# Replacements in an antibody Fv against EthD

The target was the ethyl tert-butyl ether degradation protein EthD, from Actinomycetes.

Target sequence: MTKLVVLYGNPTHPTEFDDYFIKTHLPLVERMPRVRGVDHGHVRSLDGSAPPYFLSVQVVFDSLDDLEAATASAEGQAAAADVANFATGGATIFVQDASPKGTTR

Starting VH and VL, each numbered sequentially: VH: EVKLVESGEGLVKPGGSLKLSCAASGFTFSNFFMSWVRQTPEKRLDWVAYISFYGSKKYYADTVKGRFTISRDNARNTLYLQMSSLKSEDTAMYYCTRSPWISLNDDREVWGTGTTVTVSS VL: DIVMTQSQKFMSTSVGDRVSVTCKASQNVDEGVAWYQQKSGQSPKVVIYSATKRASGVPDRFTGSGSGTDFTLTISNVQSEDLAEYFCHQRYDFPYTFGGGTKLEIK

In silico complex, binder last:
């Protein structure tokens, strides 16, 4: 499985960010074709220090081809355009390839 | 600093071929859709082609479909345009552009400086 | 194809004036319009994206408005460095298309 990963930076107003993300943005993401699931969660540092990110989002696809079809679609463009409406701390986006299961050696 | 530098300029005869390159630096190339846009001598802007993050989706203007091929090499941070069956109306300045999928201030659209293609008898 | 029409090819103005460059789409494009400024000898530069959002480093005298089919770039308090050609561009649906351009002249 291939993931589109979005790491949101710390927003100016975290409560407004969360409300908008759940009520408005997440439904747009879920309309993209070929989406198998959307995982998301707030992050924290292991040592208790302030983390560089606020929210981690993974949009799950069966393949890279499905991810590219989804991101090129009208629904994908609409989801991408909506990020500017709430991501006051910025966003970092990348593709995470399917990870192999652990190997002995 | 974000940079896009096109190369491969040329004077070719109708029916000829030419390959353009665009060297990208200062950003994570594979995070962006990339485009070719051309400007005719009359200053009209024509979108030419668009390519997804890893190249599995490619889109072309009708006027170049079947004659031009967009491609990218993410390991070399390079965008390409292979042009064949060139016509006089393909004469233009060709720009490489970075097309942000997410439109935030720090990931805005960037244009290269352009490279010239002249198709003339 | 979605046709973007800039009905005025040339506009003449004076420093300090307010001008509006218009663009009409042949069908609904929501807010999927960008405006580009091109000065002589330079590549185009985005000044407005998503119909109303100013690109980084663009003076606040540049504003974009509209949605759907009718779009406007307004330059208030025009300065001599605003001498350029201005293009609208839709990125709503393939093939992406540009307006024909409006050349702004400063008296």
């Amino acid at each position: 499985m291939t993931k589109l990963v979005v790491l949101y930076g710390n927003p100016t107003h975290p409560t407004e960010f969360d409300d908008y993300f759940i009520k408005t943005h997440l439904p747009l993401v879920e309309r993209m074709p070929r989406v198998r699931g959307v995982d998301h969660g707030h992050v924290r540092s292991l040592d208790g220090s302030a983390p560089p990110y606020f929210l981690s989002v993974q949009v799950v696809f069966d393949s890279l081809d499905d991810l590219e079809a989804a991101t090129a679609s009208a629904e994908g463009q609409a989801a991408a355009a909506d990020v500017a409406n709430f991501a006051t701390g910025g966003a970092t986006i990348f593709v995470q390839d399917a990870s192999p299961k652990g190997t002995t050696r | 600093e974000v940079k896009l530098v096109e190369s491969g300029e040329g004077l070719v005869k109708p029916g000829g071929s030419l390959k353009l390159s665009c060297a990208a630096s200062g950003f994570t190339f594979s995070n962006f859709f990339m485009s070719w846009v051309r400007q005719t001598p009359e200053k009209r802007l024509d979108w030419v082609a668009y390519i997804s993050f890893y190249g599995s989706k490619k889109y072309y203007a009708d006027t170049v479909k079947g004659r031009f091929t967009i491609s990218r090499d993410n390991a070399r941070n390079t965008l390409y345009l292979q042009m064949s069956s060139l016509k006089s109306e393909d004469t233009a300045m060709y720009y490489c552009t970075r097309s942000p999928w997410i439109s935030l201030n720090d990931d805005r659209e960037v244009w290269g400086t352009g490279t010239t293609v002249t198709v003339s008898s | 194809d979605i046709v973007m029409t800039q009905s005025q090819k040339f506009m003449s103005t004076s420093v300090g004036d307010r001008v509006s460059v218009t663009c009409k789409a042949s069908q609904n494009v929501d807010e999927g319009v960008a405006w580009y400024q091109q000065k002589s000898g330079q590549s185009p530069k985005v000044v407005i994206y998503s119909a109303t959002k100013r690109a980084s480093g663009v003076p606040d005298r540049f504003t974009g408005s509209g949605s759907g089919t009718d779009f406007t770039l307004t330059i208030s308090n025009v300065q001599s460095e605003d001498l350029a050609e201005y293009f609208c561009h839709q990125r709503y649906d393939f093939p992406y298309t540009f307006g024909g351009g409006t050349k702004l002249e400063i008296k």

All structures and outcomes here came from computational prediction, not from laboratory measurement.

## VH S52D and S56F

In CDR-H2, VH Ser52 and Ser56 both hydrogen-bonded to the target's helical Glu68. With aspartate and phenylalanine there, the variant was expected to be a much weaker binder, and the starting design remained the current lead. No reliable complex emerged. Aspartate may have repelled the glutamate, while phenylalanine lacked a hydroxyl to offer it.

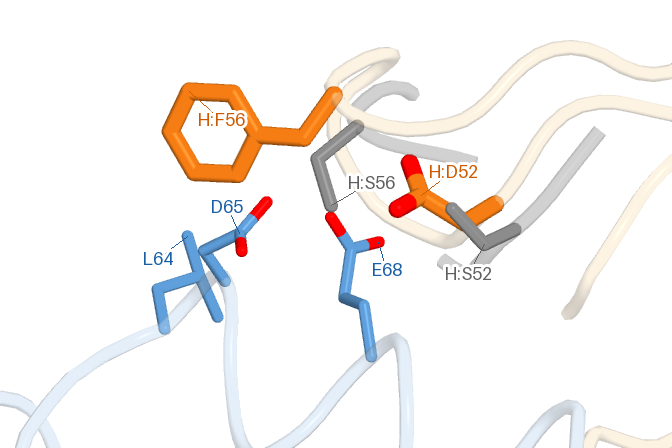
VH S52D and S56F overlaid on the earlier pose near target Leu64, Asp65 and Glu68, with old side chains gray, new ones orange and target residues blue. Each close-up shows one of several predicted models, with close polar atoms joined by dashes; some don't hold up in repeat predictions, and the text doesn't count them.

## VH Y54F, S56T and W101F

VH Tyr54 lay against target Leu64, Glu68 and Val95, and VH Ser56 bonded to Glu68. In CDR-H3, Trp101 touched target Leu4, Met32, Thr71, Gly76 and Ala80, hydrogen-bonding to Thr71's backbone. The three replacements gave what was expected to be a stronger binder, which became the current lead. VH Phe54 still met Leu64 and Glu68, Thr56 added packing to its Glu68 bonds, and Phe101 settled among Thr71, Gly76, Ala80 and Ile93. Nonpolar fit may have outweighed tryptophan's lost bond, but no replacement could be credited alone.

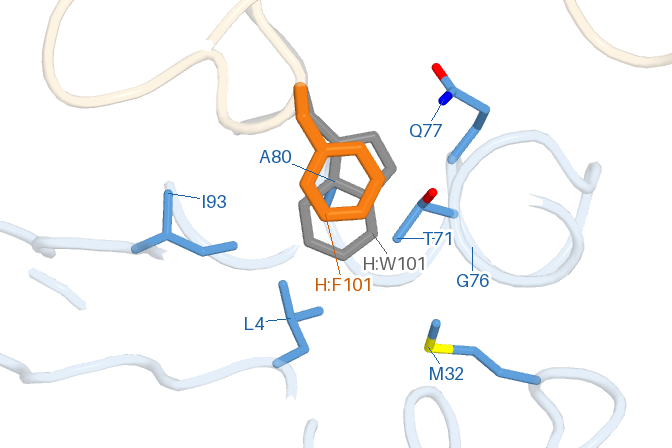
VH W101F among target Leu4, Met32, Thr71, Gly76, Ala80 and Ile93.

## VH F33Q and L104I

VH Phe33, in CDR-H1, rested on target Thr71, while VH Leu104 covered target Val83, Ala84, Gly90 and Ala91. A stronger binder was expected from this pair, and both were carried forward. VH Gln33 only grazed Gln77, and Ile104 met Val83, Ala87 and Gly90. These contacts did not explain the gain.

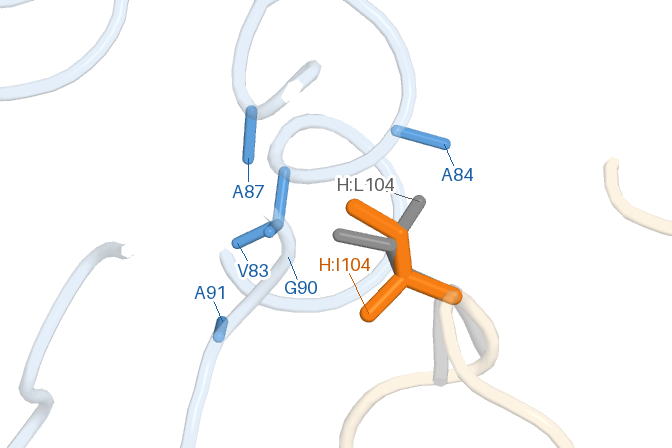
VH L104I beside target Val83, Ala84, Ala87, Gly90 and Ala91.

## VH Y50E and N105G

VH Tyr50 leaned on target Ala72, and VH Asn105 hydrogen-bonded to the backbone of target Ala91, in a strand. The variant was expected to bind far more weakly than the current lead and was discarded. Neither new residue held a lasting contact. Glutamate probably suited the alanine surface poorly, and glycine may have loosened CDR-H3.

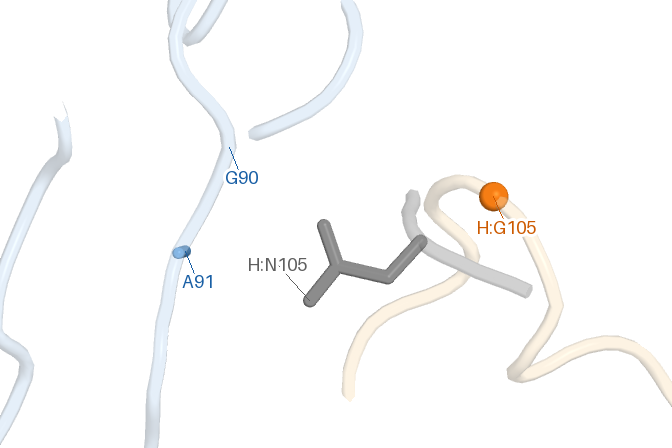
VH N105G near target Gly90 and Ala91.

## VH F54Y and I104P

VH Phe54 contacted target Leu64, Glu68 and Val95; VH Ile104 contacted target Val83, Ala87 and Gly90. Expected binding was about the same after replacement, so the current lead stayed. VH Tyr54 kept the backbone bond to Glu68, and Pro104 covered Val83, Gly90 and Ala91. Both sites apparently allowed alternatives of similar character.

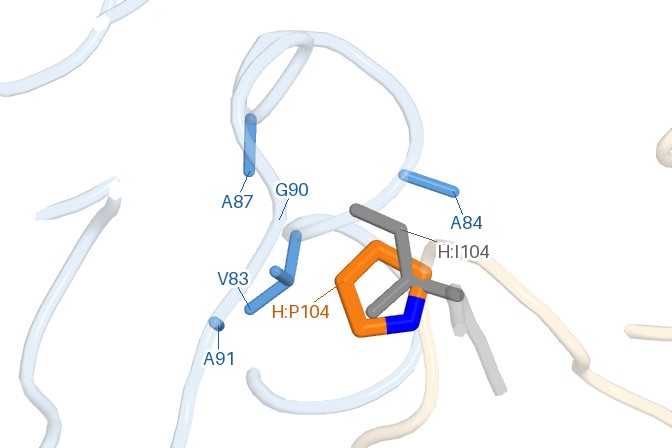
VH I104P beside target Val83, Ala87, Gly90 and Ala91.

## VH Y59G and F101Y

VH Tyr59 just brushed target Ala72, whereas VH Phe101 nestled among target Thr71, Gly76, Ala80 and Ile93. This trial produced what was expected to be a much weaker binder, and it was dropped. Its placement was uncertain. The added hydroxyl may have lacked a partner in the largely nonpolar pocket, or glycine may have destabilized CDR-H2.

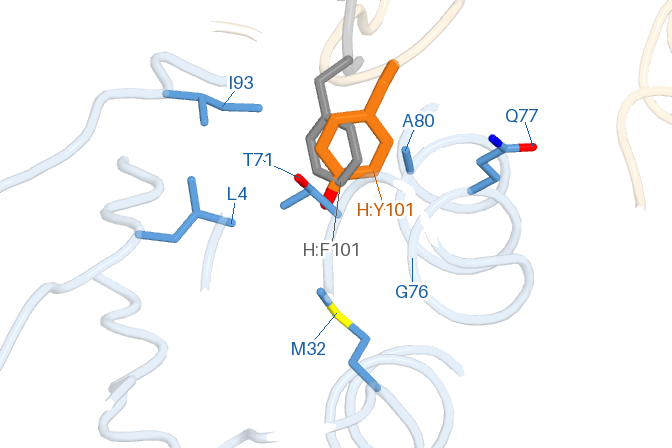
VH F101Y among target Thr71, Gly76, Ala80 and Ile93.

## VH S99R and VL D30E

Neither VH Ser99, in CDR-H3, nor VL Asp30, in CDR-L1, touched the target consistently. With both replaced, the design was expected to be a stronger binder and became the current lead. VH Arg99 hydrogen-bonded to target Gln77, and VL Glu30 formed a salt bridge with target Arg31. The longer side chains plausibly reached partners the shorter ones could not.

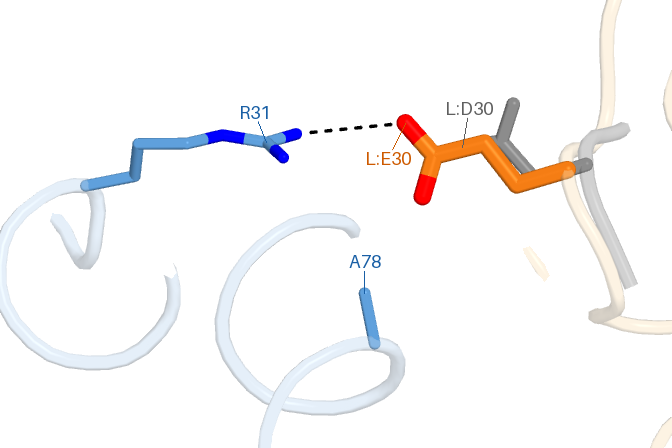
VL D30E near target Arg31 and Ala78.

## VH F53M and K57V

VH Phe53 made a backbone hydrogen bond to target Glu68. VH Lys57 lay along target Glu68 and Ala69 and formed a salt bridge with Asp65, despite nearby Arg34. The expectation was a weaker binder, so neither replacement was kept. VH Met53 preserved the backbone bond, but Val57 only packed against Glu68 and Ala72. Losing the positive charge beside this acidic helix was a likely cost.

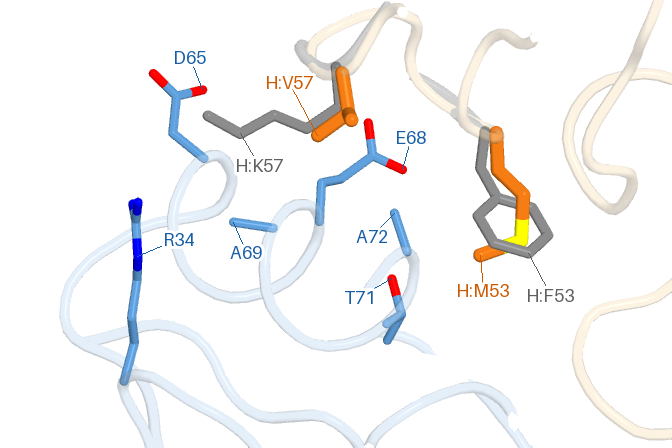
VH K57V and F53M near target Arg34, Asp65, Glu68 and Ala72.

## VH Q33P and T56S

VH Gln33 skimmed target Gln77, and VH Thr56 packed against target Leu64 and Glu68 while bonding to the latter. Expected to be a weaker binder, this variant was set aside. VH Pro33 made no lasting contact, and Ser56 kept the hydrogen bonds without the packing. Threonine's methyl may have mattered, although proline could also have distorted CDR-H1.

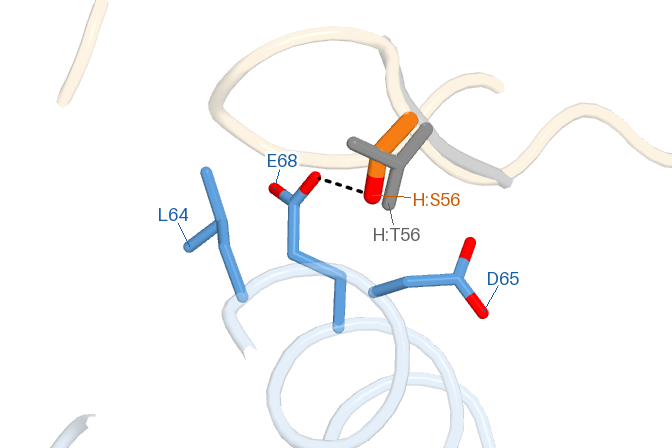
VH T56S near target Leu64, Asp65 and Glu68.

## VL Y92I and Y96F

In CDR-L3, Tyr92 rested on target Ala74, and Tyr96 lightly touched target Ala72 and Gln77. The pair was expected to weaken binding and was not adopted. VL Ile92 reached Ala74, Gln77 and Ala78, while Phe96 grazed Gln77. However, the VL Glu30 salt bridge and a bond from VL Lys53 to target Asn85 disappeared, suggesting an unfavorable shift of VL.

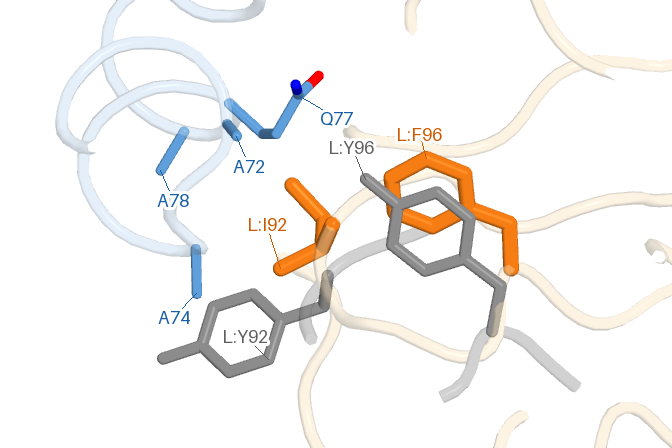
VL Y92I and Y96F near target Ala72, Ala74, Gln77 and Ala78.

## VH Y50I, F54S and Y59R

VH Tyr50 and, marginally, Tyr59 met target Ala72, while VH Phe54 covered target Leu64 and Glu68. A far weaker binder was expected, leaving the current lead in place. The model found no dependable arrangement. Removing three aromatic rings probably stripped CDR-H2 of much of its packing surface.

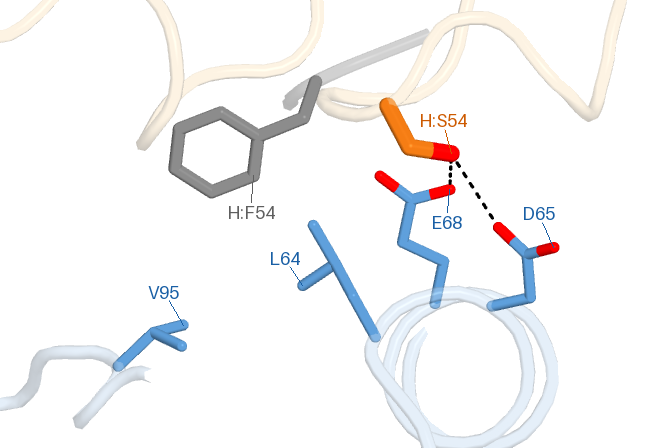
VH F54S near target Leu64, Glu68 and Val95.

## VH I102D and S103L

VH Ile102 sat against target Ala80, Val83 and Ile93; VH Ser103 hardly reached target Ala84. The resulting design was expected to be a much weaker binder and was rejected. VH Asp102 retained only Ile93, and Leu103 merely brushed Ala80. A carboxylate was probably costly to bury on this hydrophobic patch.

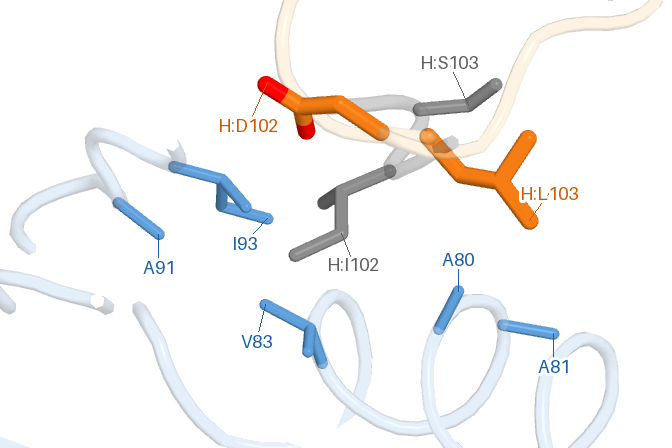
VH I102D and S103L near target Ala80, Val83 and Ile93.

## VH S52N and VL R91N

VH Ser52 packed against and bonded to target Glu68, while VL Arg91 grazed target Gln77. With asparagine at both positions, a much weaker binder was expected, and the current lead stood. No trustworthy pose was obtained. Even a modestly larger polar residue may have crowded VH position 52, though the VL replacement could have contributed.

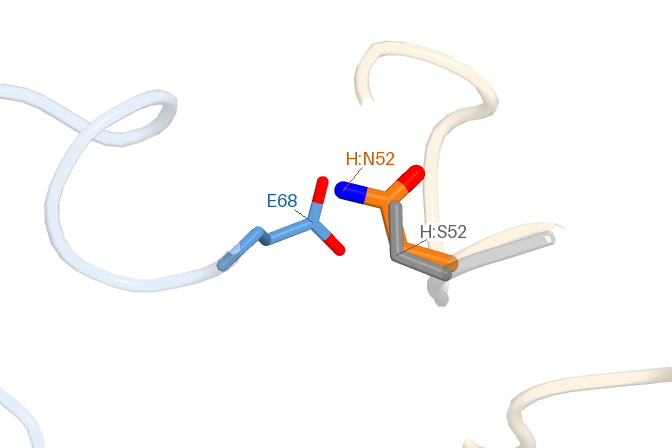
VH S52N overlaid on the earlier pose beside target Glu68.

## VH S52R and R99H

VH Ser52 and Arg99 hydrogen-bonded to target Glu68 and Gln77, respectively. This variant was expected to be a far weaker binder and went no further. It could not be placed reliably. Although its charge complemented Glu68, arginine was perhaps too large for position 52, and histidine may have fallen short of Gln77.

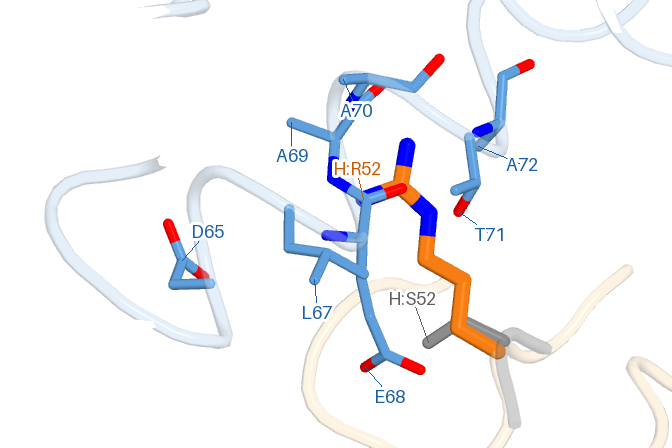
VH S52R overlaid on the earlier pose near target Asp65, Glu68, Thr71 and Ala72.

## VH F101P and VL S50L

VH Phe101 filled the pocket between target Thr71, Gly76, Ala80 and Ile93, and VL Ser50, in CDR-L2, skimmed target Ala81. Expected binding fell sharply, so both replacements were abandoned. VH Pro101 scarcely reached Ala80, while VL Leu50 met Ala78. That small addition evidently could not offset the emptied pocket and contacts lost nearby.

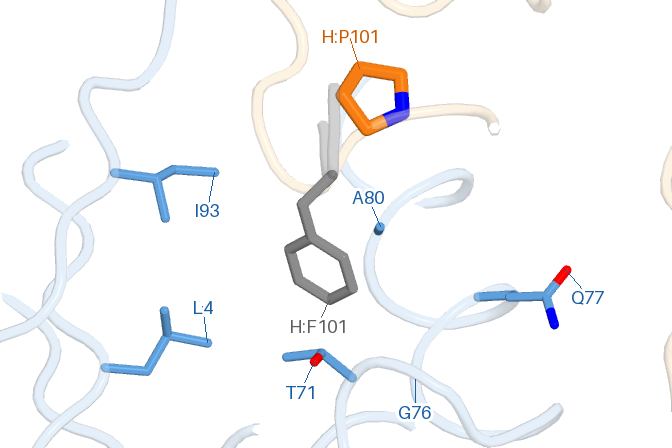
VH F101P among target Thr71, Gly76, Ala80 and Ile93.

## VH Y50I, VH F101S and VL Y92V

VH Tyr50 lay on target Ala72, VL Tyr92 on target Ala74, and VH Phe101 in its pocket. The combination was expected to be a much weaker binder than the current lead and was not retained. No convincing complex formed in the prediction. Smaller side chains likely left gaps, with serine especially ill suited to the nonpolar pocket.

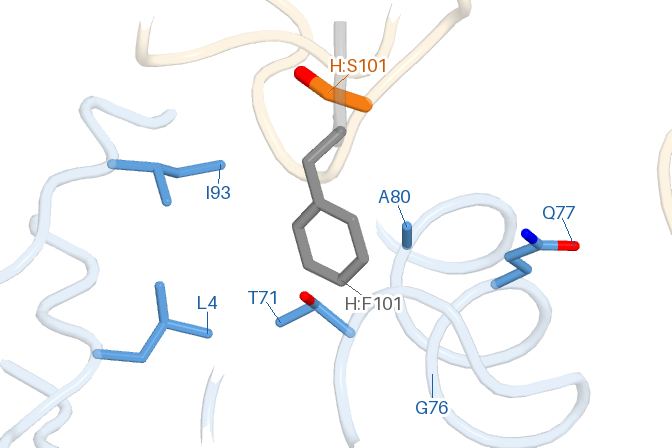
VH F101S among target Thr71, Gly76, Ala80 and Ile93.

## VH K57R and VL E30Q

VH Lys57 and VL Glu30 formed salt bridges with target Asp65 and Arg31, respectively. The variant was expected to be a comparable binder, and the current lead was kept. VH Arg57 preserved its bridge, whereas VL Gln30 lost the other and only brushed Ala78. The Arg31 bridge therefore appeared dispensable, unless arginine compensated.

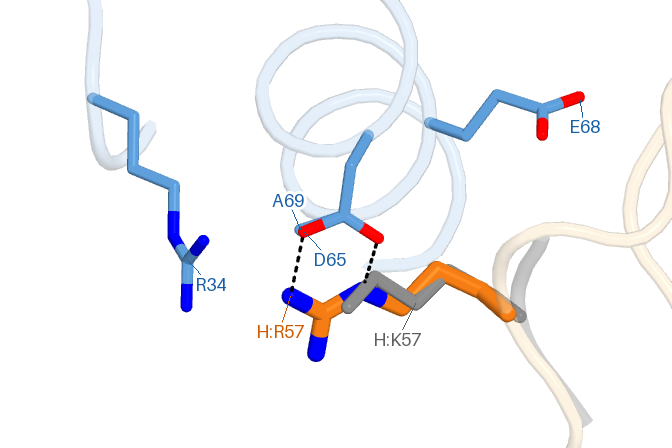
VH K57R near target Arg34, Asp65, Glu68 and Ala69.

## The resulting design and what EthD asked of a binder

The best design carried VH F33Q, Y54F, S56T, S99R, W101F and L104I with VL D30E. It was expected to be a much stronger binder than the starting Fv, and its interface was confidently predicted.

Its sequences were: VH: EVKLVESGEGLVKPGGSLKLSCAASGFTFSNFQMSWVRQTPEKRLDWVAYISFFGTKKYYADTVKGRFTISRDNARNTLYLQMSSLKSEDTAMYYCTRRPFISINDDREVWGTGTTVTVSS VL: DIVMTQSQKFMSTSVGDRVSVTCKASQNVEEGVAWYQQKSGQSPKVVIYSATKRASGVPDRFTGSGSGTDFTLTISNVQSEDLAEYFCHQRYDFPYTFGGGTKLEIK

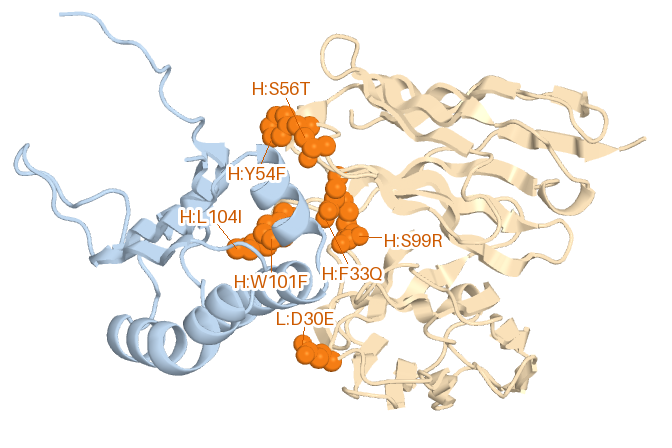
The whole complex, with the target pale blue, the binder pale orange and side chains differing from the start as orange spheres.

The predictions favored two main anchors. In CDR-H2, small hydroxyl-bearing residues at VH 52 and 56 held target Glu68, a positive residue at 57 paired with Asp65, and aromatics at 50 and 54 covered Ala72 and Leu64. In CDR-H3, phenylalanine at 101, isoleucine at 102 and a nonpolar residue at 104 covered the surface from target Thr71 through Ala80 and Val83 to Ile93. Around these, the favored design used VH Arg99 for Gln77, VL Tyr92 for Ala74 and VL Lys53 for Asn85.

The predictions disfavored designs that enlarged VH 52, removed the charge at 57, lost the ring at 50 or 101, or put a hydroxyl at 101 or an acid at 102. Because every trial combined replacements, these preferences remained inferences.